# Mutating an antibody Fv against an F5/8 type C domain-containing protein

Target sequence (possibly a single domain of the protein): MTFNWVFSGDDNPALKRTCIDLEYSLRPRIMRFLLSRFDVDADFTNFYFDVNVDKQWVSISDKTPKEYAIKISPDFDQAINGSSFSSVA

Starting Fv, heavy and light chains: VH: EVQLVQSGAEVKKPGSSVKVSCKASGGTFSNLVLSWVRQAPGQGLEWMGVIITKSGQTNYAQKFQGRVTITADESTSTAYMELSSLRSEDTAVYYCARQPDLLDFILSWGQGTLVTVSS VL: NFMLTQPHSVSESPGKTVTISCTRSSGDTSNYYEQWYQQRPGSAPTTVIYEFDFRRSGVPDRFSGSIDSSSNSASLTISGLKTEDEADYYCQSDDFSEKSLVFGGGTKLTVL

A model of the two together, with the target as the first chain:
């Protein structure tokens, strides 16, 4: 899966740290969700996500093939955006 | 379902290079993320680097930067790991390994290739 | 970057329960995911646990993974030990800053 980081303002060291911290939170959360919809043998490199850093909101990128997006789009927002990214237990 | 079959054992002299192959079958080669992991005799597992086969993009562990080159040949469904300037401490079993994605768990392991570096 | 520390060896009798720890040297344990690999003598590793508590297909349910955020660690627990469980066990996590995989030093499990 590939993350596209969307933010307002300039790229700086604090933003880079924020994106790293978000990836530590988001990547496992999203992978667990994908593994509930696909076999472990699926090509997970097909998934592209747009991460709005300011809003802390994740959307499925249009770069994701439609046949993959359709399988996850009904439940994606609740599973991924339904709780804070800063602390996932 | 992806099976990884590696080339046979090799004996090399110090200062030479080795190129280990990893042939993938049972899937689409351009969809694979392949790591190389080595294990010295009686030692633990050590990650060397990764390739995304569809782009050829690689990332190497700092310890091997400048000595390791990982490549992929889609026409033969084969990835390669080349380690140069060999030393005796490079004696190890070298594994190719499939990941579902970058920065993720290893799903499938090749059988391993023993490389012995001796004078 | 960080290190993963495992006990060098653990032993227990058949039918008992063993827990193998894996401690991360730095980082926040609430965002901590570990994988577990089993390696029998003379064989390639196999994946046992991924995403800290998911079992690979074909792995018995007596194998389980867990996280302990208070100690910055993950654990592999094997209940109902069998002689076939005698192997080396490696934990693995991701270093997102170095974009690399990190392995623990390995734990030799002996079933007496």
């Amino acid at each position: 899966m590939t993350f596209n980081w969307v933010f307002s303002g300039d790229d700086n060291p604090a933003l880079k740290r924020t994106c790293i911290d978000l990836e530590y939170s988001l990547r496992p959360r999203i992978m667990r969700f994908l593994l509930s919809r696909f076999d472990v043998d699926a090509d997970f490199t097909n998934f592209y996500f747009d991460v709005n850093v300011d809003k802390q909101w994740v959307s499925i990128s249009d770069k994701t093939p439609k046949e993959y997006a359709i399988k996850i789009s009904p439940d994606f927002d609740q599973a991924i955006n339904g709780s804070s990214f800063s602390s996932v237990a | 379902e992806v099976q990884l079959v590696q080339s046979g054992a090799e004996v090399k002299k110090p200062g030479s290079s080795v190129k280990v192959s990893c042939k993938a079958s049972g899937g689409t080669f351009s969809n694979l993320v392949l790591s190389w992991v080595r294990q010295a005799p009686g030692q633990g597992l050590e990650w060397m680097g990764v390739i995304i086969t569809k782009s050829g993009q690689t990332n190497y562990a700092q310890k091997f930067q400048g000595r390791v080159t990982i490549t992929a040949d889609e026409s033969t469904s084969t990835a390669y790991m080349e380690l140069s300037s060999l030393r005796s401490e490079d004696t190890a079993v070298y594994y190719c390994a499939r990941q579902p994605d970058l920065l993720d768990f290893i799903l499938s392991w090749g059988q391993g290739t023993l490389v012995t570096v001796s004078s | 970057n960080f290190m993963l520390t495992q006990p060098h060896s653990v032993s227990e009798s058949p039918g008992k329960t063993v827990t193998i720890s894996c401690t991360r040297s730095s980082g926040d344990t609430s965002n901590y995911y570990e994988q577990w690999y089993q390696q029998r003598p003379g064989s390639a590793p196999t994946t046992v646990i991924y995403e800290f508590d998911f079992r690979r297909s074909g792995v018995p349910d007596r194998f389980s993974g867990s996280i302990d955020s208070s100690s910055n660690s993950a654990s592999l627990t094997i209940s109902g030990l069998k002689t076939e469980d005698e192997a080396d066990y490696y934990c693995q996590s991701d270093d997102f800053s170095e974009k690399s995989l990190v392995f623990g030093g390995g734990t030799k499990l002996t079933v007496l």

The site on this F5/8 type C domain-containing protein ran along a helical stretch from I20 to L35, through a loop at V40 to D43, and on to F44 and T45, with M1 nearby. It offered hydrophobic surface at Y24, P28, M31, L35, V40 and F44, positive charge at R27 and R32, and negative charge at D41 and D43.

Binder residues are labelled heavy or light, and numbering is sequential along each chain. All structures and effects described here were computed, and none was measured in an experiment.

## 1. Heavy D101R and light Y50F

Heavy D101 in CDR-H3 formed a salt bridge with target R27 and a hydrogen bond to the target M1 backbone. Light Y50, a framework residue, lay against target L35 and V40. Given both mutations, the binder was predicted to bind far worse, so the starting design stayed.

No reliable pose emerged. Arginine beside target R27 could have caused repulsion and crowding, but neither mutation was tested alone.

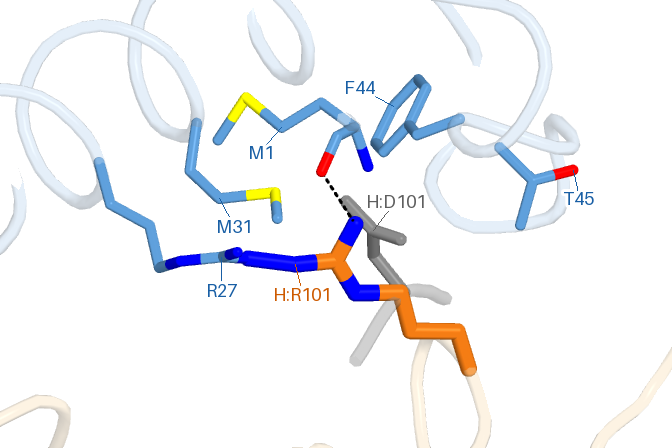
Heavy D101R near target M1, R27 and F44, with the old side chain gray, the new one orange and target residues blue. These views use one predicted model apiece and draw its polar contacts as dashes; only those that persist from model to model count as bonds in the text.

## 2. Light D28P

Light D28 in CDR-L1 had no steady contact with the target. Introducing proline raised predicted affinity, making this the best design so far.

The proline rested against target Y24. Its ring probably suited that aromatic surface better than a carboxylate did, and may also have stiffened the loop.

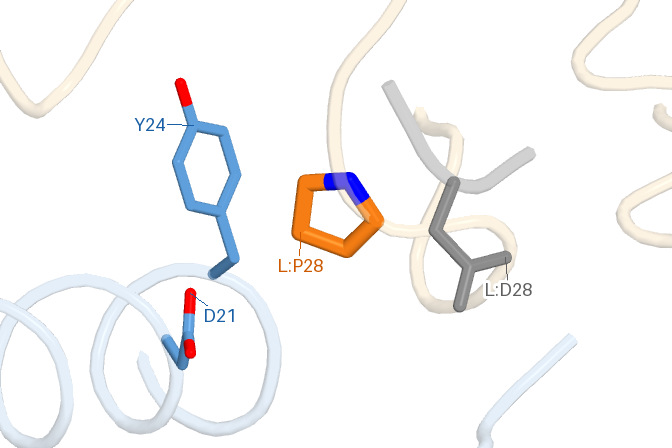
Light D28P beside target D21 and Y24.

## 3. Light T29S

The neighbouring light T29 also lacked a stable target contact. With serine there, computed affinity held about level, and the mutation was not kept.

Serine made no steady contact either. Elsewhere, light D94 gained a backbone hydrogen bond to target Y24 while light Y33 lost its packing against target R32, changes that may have offset each other.

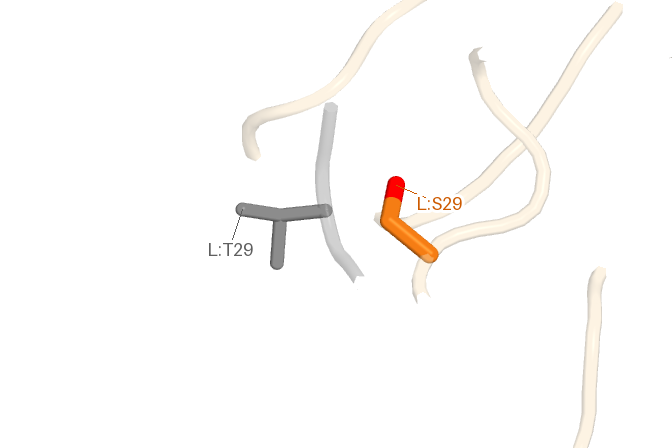
Light T29S, with no target residue close enough to draw.

## 4. Heavy L107R and light F52Q

Heavy L107 in CDR-H3 touched target V40, and light F52 in CDR-L2 lay against target R32. Modelling suggested that the pair loosened binding relative to the best design so far, and both were dropped.

The complex could not be placed with confidence. Replacing hydrophobic packing with polar side chains was a plausible cause, though either mutation could have been responsible.

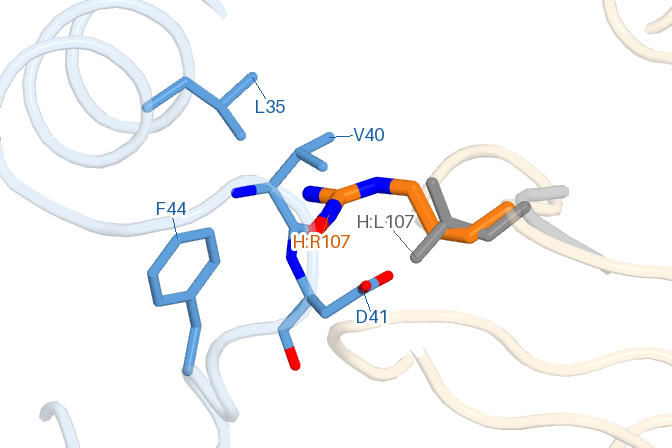
Heavy L107R near target L35, V40, D41 and F44.

## 5. Light S97R

Light S97 in CDR-L3 grazed target I20 and Y24. With arginine there, the binder was expected to bind worse, so serine stayed.

Arginine only brushed target Y24, and heavy R98 lost its packing against target D41. The longer side chain apparently added bulk and charge without finding a partner.

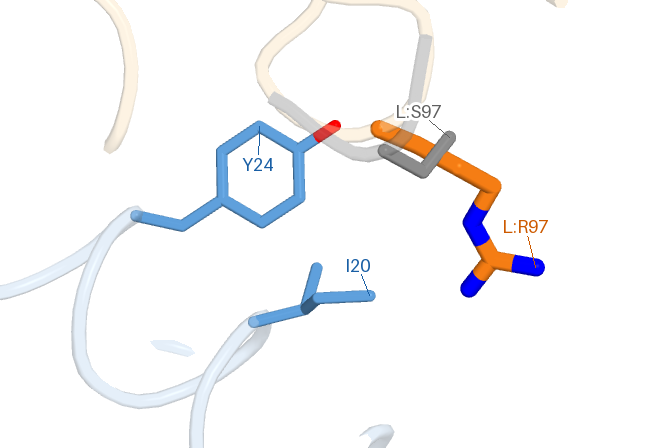
Light S97R beside target I20 and Y24.

## 6. Heavy D101Y and light R56I

Heavy D101 bonded to target M1 and R27 and by now also touched target F44. Light R56 in CDR-L2 just reached target V40. As a result of these mutations, predicted affinity fell sharply, and neither was kept.

There was no dependable pose to interpret. Tyrosine may have fitted poorly in place of a small acid, but its effect could not be separated from that of light R56I.

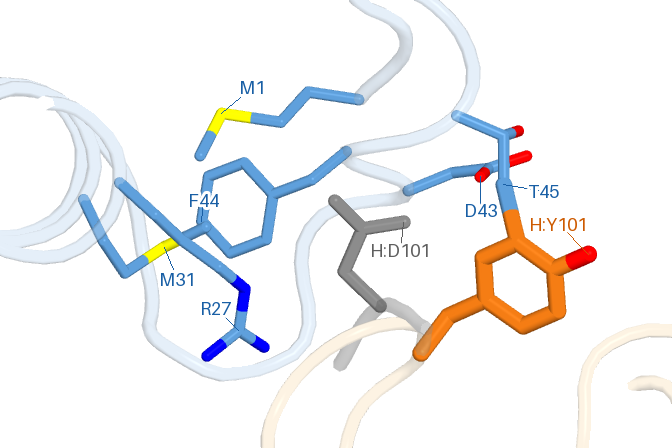
Heavy D101Y among target M1, R27, M31 and F44.

## 7. Heavy D101W and light F96N

Heavy D101 contacted target M1, R27 and F44. Light F96 in CDR-L3 nestled against target E23, Y24 and R27, with a backbone hydrogen bond to Y24. Modelling indicated much looser binding than in the best design so far, and the pair was discarded.

The pose was again uncertain. Extra bulk at heavy 101, lost aromatic surface at light 96, or both could explain the drop.

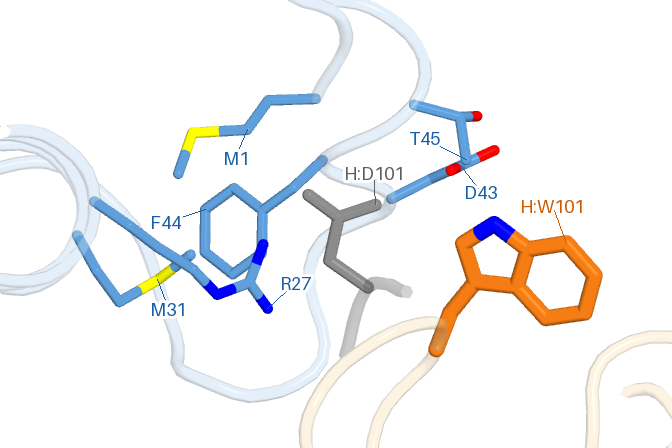
Heavy D101W among target M1, R27, M31 and F44.

## 8. Light F96Y

This mutation added a hydroxyl to the ring lying against target E23, Y24 and R27. Given tyrosine, the binder was predicted to bind better, and the mutation was carried forward.

The packing and backbone hydrogen bond persisted, while heavy K54 lost a hydrogen bond to target N46. The contacts did not explain the gain, although a hydroxyl might suit the charged surroundings.

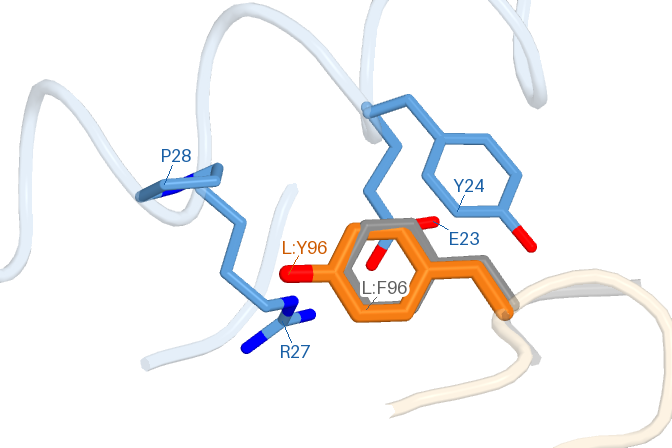
Light F96Y against target E23, Y24, R27 and P28.

## 9. Light Y33D and light Y96F

Light Y33 in CDR-L1 leaned on target P28 and R32, and light Y96 on target E23, Y24 and R27. Introducing both mutations lowered predicted affinity, so the tyrosines stayed.

Phenylalanine kept the same contacts, but aspartate only skimmed target P28 and no longer reached R32. Undoing trial 8 probably cost something, and losing the ring at light 33 may have added to it.

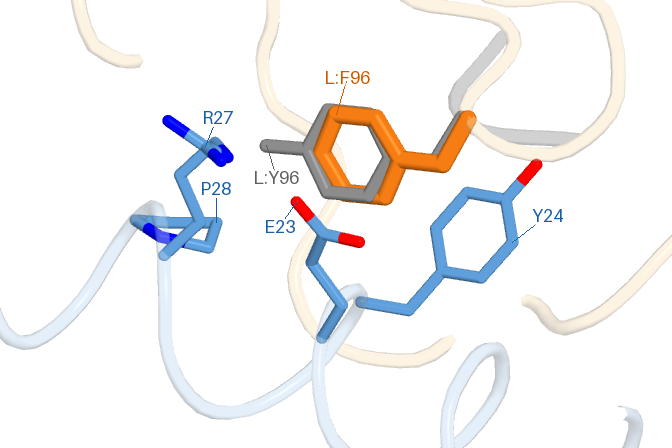
Light Y96F against target E23, Y24, R27 and P28.

## 10. Light P28A

Light P28 sat against target Y24. After the change to alanine, computed affinity decreased, and proline was retained.

Alanine, like the original aspartate, made no lasting contact. This suggested that trial 2 owed its gain to proline's packing or rigidity, beyond simply removing a charge.

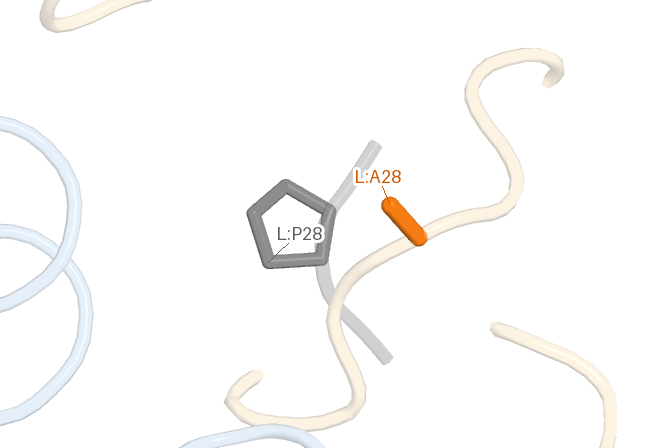
Light P28A, with the old binder laid onto the new pose and no target residue close enough to draw.

## 11. Heavy K54N

By this point, heavy K54 in CDR-H2 only brushed target D43, T45 and N46. The modelled complex suggested that asparagine left binding about unchanged, and it was not adopted.

Asparagine had no steady contact, so the lysine's glancing ones had probably contributed little.

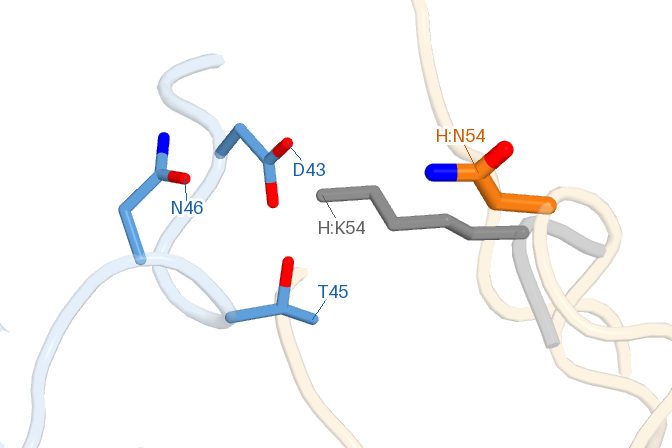
Heavy K54N near target D43, T45 and N46.

## 12. Light D94V

Light D94 in CDR-L3 made marginal contact with target Y24. With valine, the binder was expected to bind better, and this became the best design so far.

Valine's contact was also marginal, and heavy F105 lost its packing against target V40, so the contacts offered no explanation. An indirect effect on loop shape or local charge was possible.

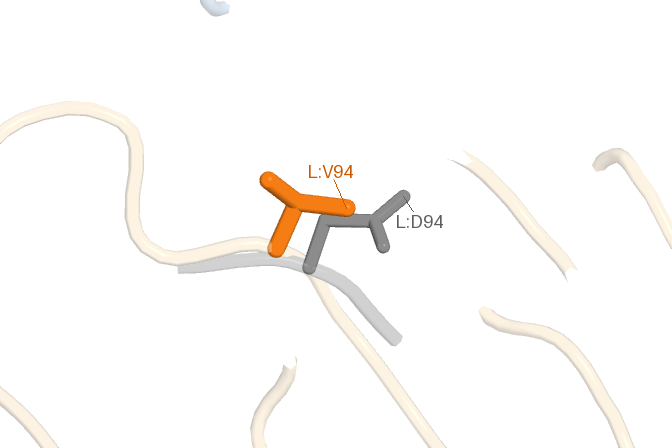
Light D94V, with no target residue close enough to draw.

## 13. Heavy D104S and light T29S

Heavy D104 in CDR-H3 pressed against target M31, while light T29 had no steady partner. Introducing both serines raised predicted affinity, and both were carried forward.

Heavy S104 only grazed target M31, and light S29 made no stable contact. Heavy P100 gained a backbone-to-backbone hydrogen bond with target F44 and heavy F105 regained target V40, though light E51 stopped packing against target R32. Removing a charge beside methionine may have let CDR-H3 settle. Light T29S had been neutral in trial 3, but on a different background, so credit remained with the pair.

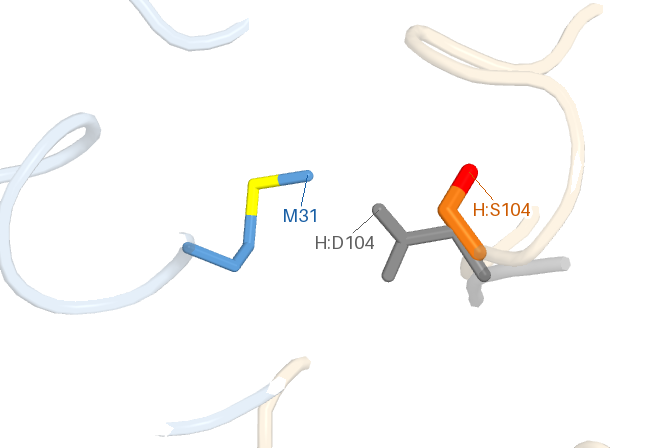
Heavy D104S beside target M31.

## 14. Light Y33W

Light Y33 contacted target P28 and R32. With tryptophan in its place, computed affinity held roughly steady, and tyrosine stayed.

Tryptophan kept the contact with target P28 but lost R32. An aromatic ring against that proline may have been the main requirement here.

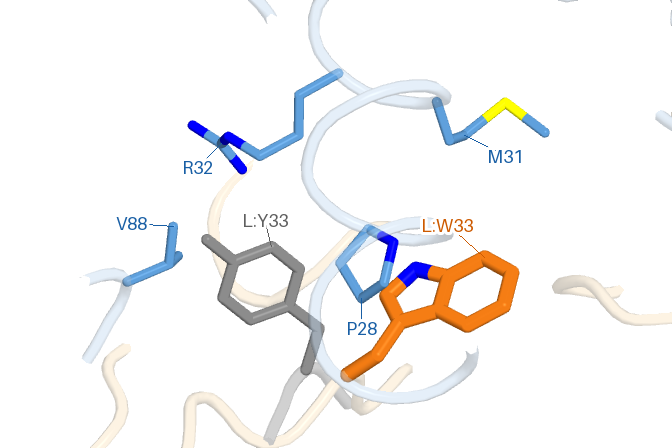
Light Y33W near target P28, M31, R32 and V88.

## 15. Heavy L107M and light F52T

Heavy L107 rested on target V40, and light F52 on target R32. The modelled complex suggested little change in binding from the best design so far, and neither mutation was kept.

Methionine still covered target V40, while threonine scarcely reached R32. Set beside trial 4, this hinted that hydrophobicity at heavy 107 mattered more than the ring at light 52, though both trials involved paired mutations.

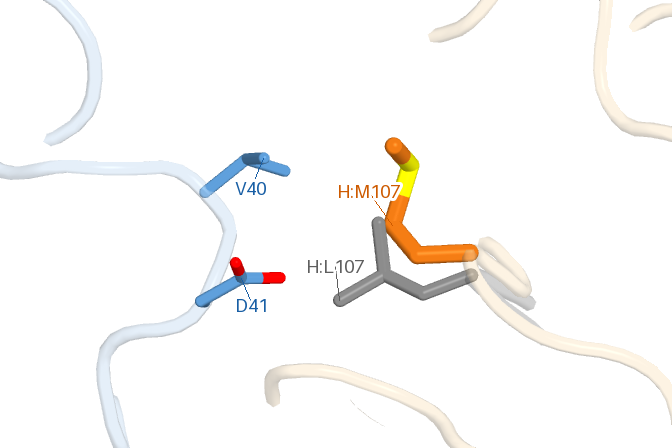
Heavy L107M beside target V40 and D41.

## 16. Light E51R

Light E51 in CDR-L2 touched target M31 and made a backbone hydrogen bond to target R32. Given arginine, the binder was predicted to bind worse, so glutamate stayed.

Arginine reached target P28, M31, R32 and L35 and hydrogen-bonded to the backbone of that proline. However, its positive charge sat close to target R32, which also lost its packing with light Y33. Repulsion probably outweighed the added contact.

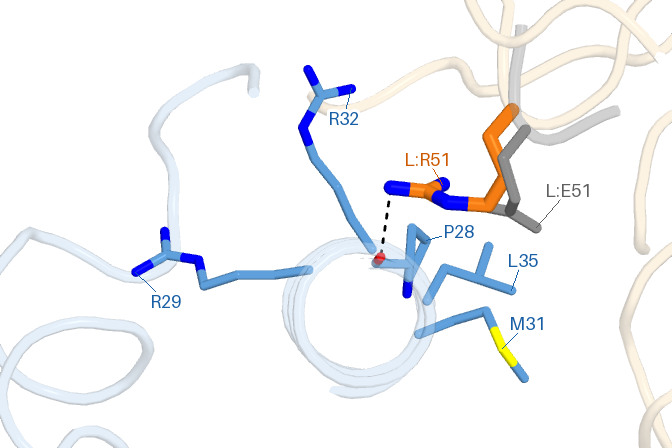
Light E51R among target P28, M31, R32 and L35.

## 17. Heavy D101F

Heavy D101 now lay against target M1, M31 and F44 and hydrogen-bonded to the M1 backbone, without its earlier salt bridge. Introducing phenylalanine lowered predicted affinity greatly, and it was rejected.

Those contacts survived, the ring reached target L34, and heavy S104 packed against target M31. However, heavy P100 lost its backbone hydrogen bond with target F44. This mutation isolated the position: a small, acidic side chain probably let CDR-H3 seat properly, consistent with the arginine, tyrosine and tryptophan variants.

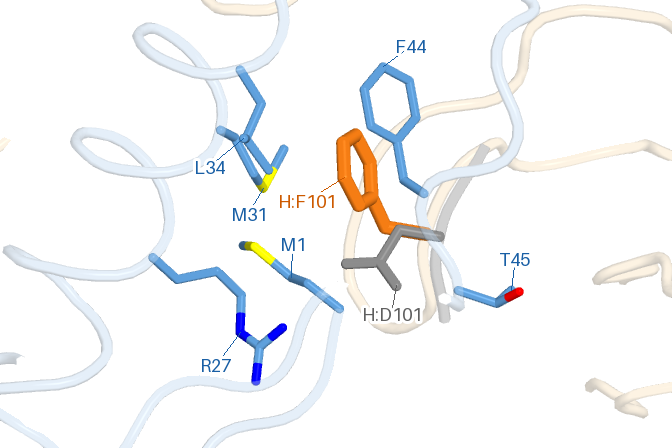
Heavy D101F among target M1, R27, M31, L34 and F44.

## The best design

The design from trial 13 was best overall, carrying heavy D104S and light D28P, T29S, D94V and F96Y. Its predicted binding was far better than that of the starting design, and its interface was modelled with confidence.

Final sequence: VH: EVQLVQSGAEVKKPGSSVKVSCKASGGTFSNLVLSWVRQAPGQGLEWMGVIITKSGQTNYAQKFQGRVTITADESTSTAYMELSSLRSEDTAVYYCARQPDLLSFILSWGQGTLVTVSS VL: NFMLTQPHSVSESPGKTVTISCTRSSGPSSNYYEQWYQQRPGSAPTTVIYEFDFRRSGVPDRFSGSIDSSSNSASLTISGLKTEDEADYYCQSVDYSEKSLVFGGGTKLTVL

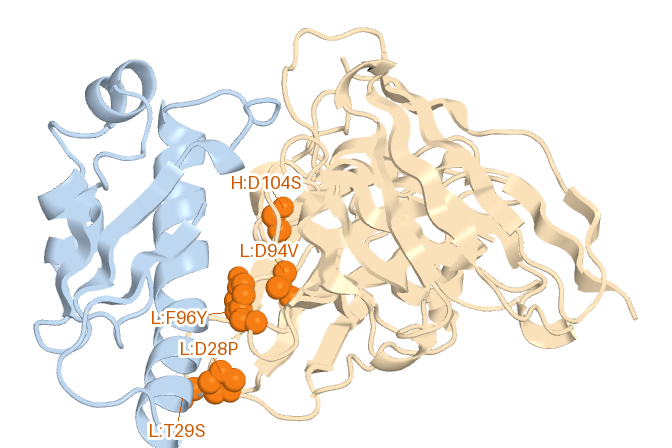
The whole final complex, with the target pale blue, the binder pale orange and side chains that differ from the start as orange spheres.

## What this target wants from a binder

On the heavy chain, the predictions favored a closely seated CDR-H3, above all with aspartate at 101 beside target M1, M31 and F44. Around it, heavy R98 formed a salt bridge with target D41, heavy P100 bonded to the target F44 backbone, and heavy F105 covered target M31, L35 and V40, although these positions were never varied. Leucine or methionine at heavy 107 suited target V40.

On the light chain, they favored proline at 28 and tyrosine at 96 around target Y24, and an aromatic ring at light 33 against target P28. Target R32 was met by acidic light E51 and D53 and aromatic light F52 and F54. Valine at light 94 and the paired serines at heavy 104 and light 29 were also preferred, despite little direct contact.

The predictions argued against bulky replacements at heavy 101, arginine at light 51 or 97, and making heavy 107 and light 52 polar together. Touching more of the target did not improve predicted binding when it came with a like charge nearby or a lost backbone hydrogen bond.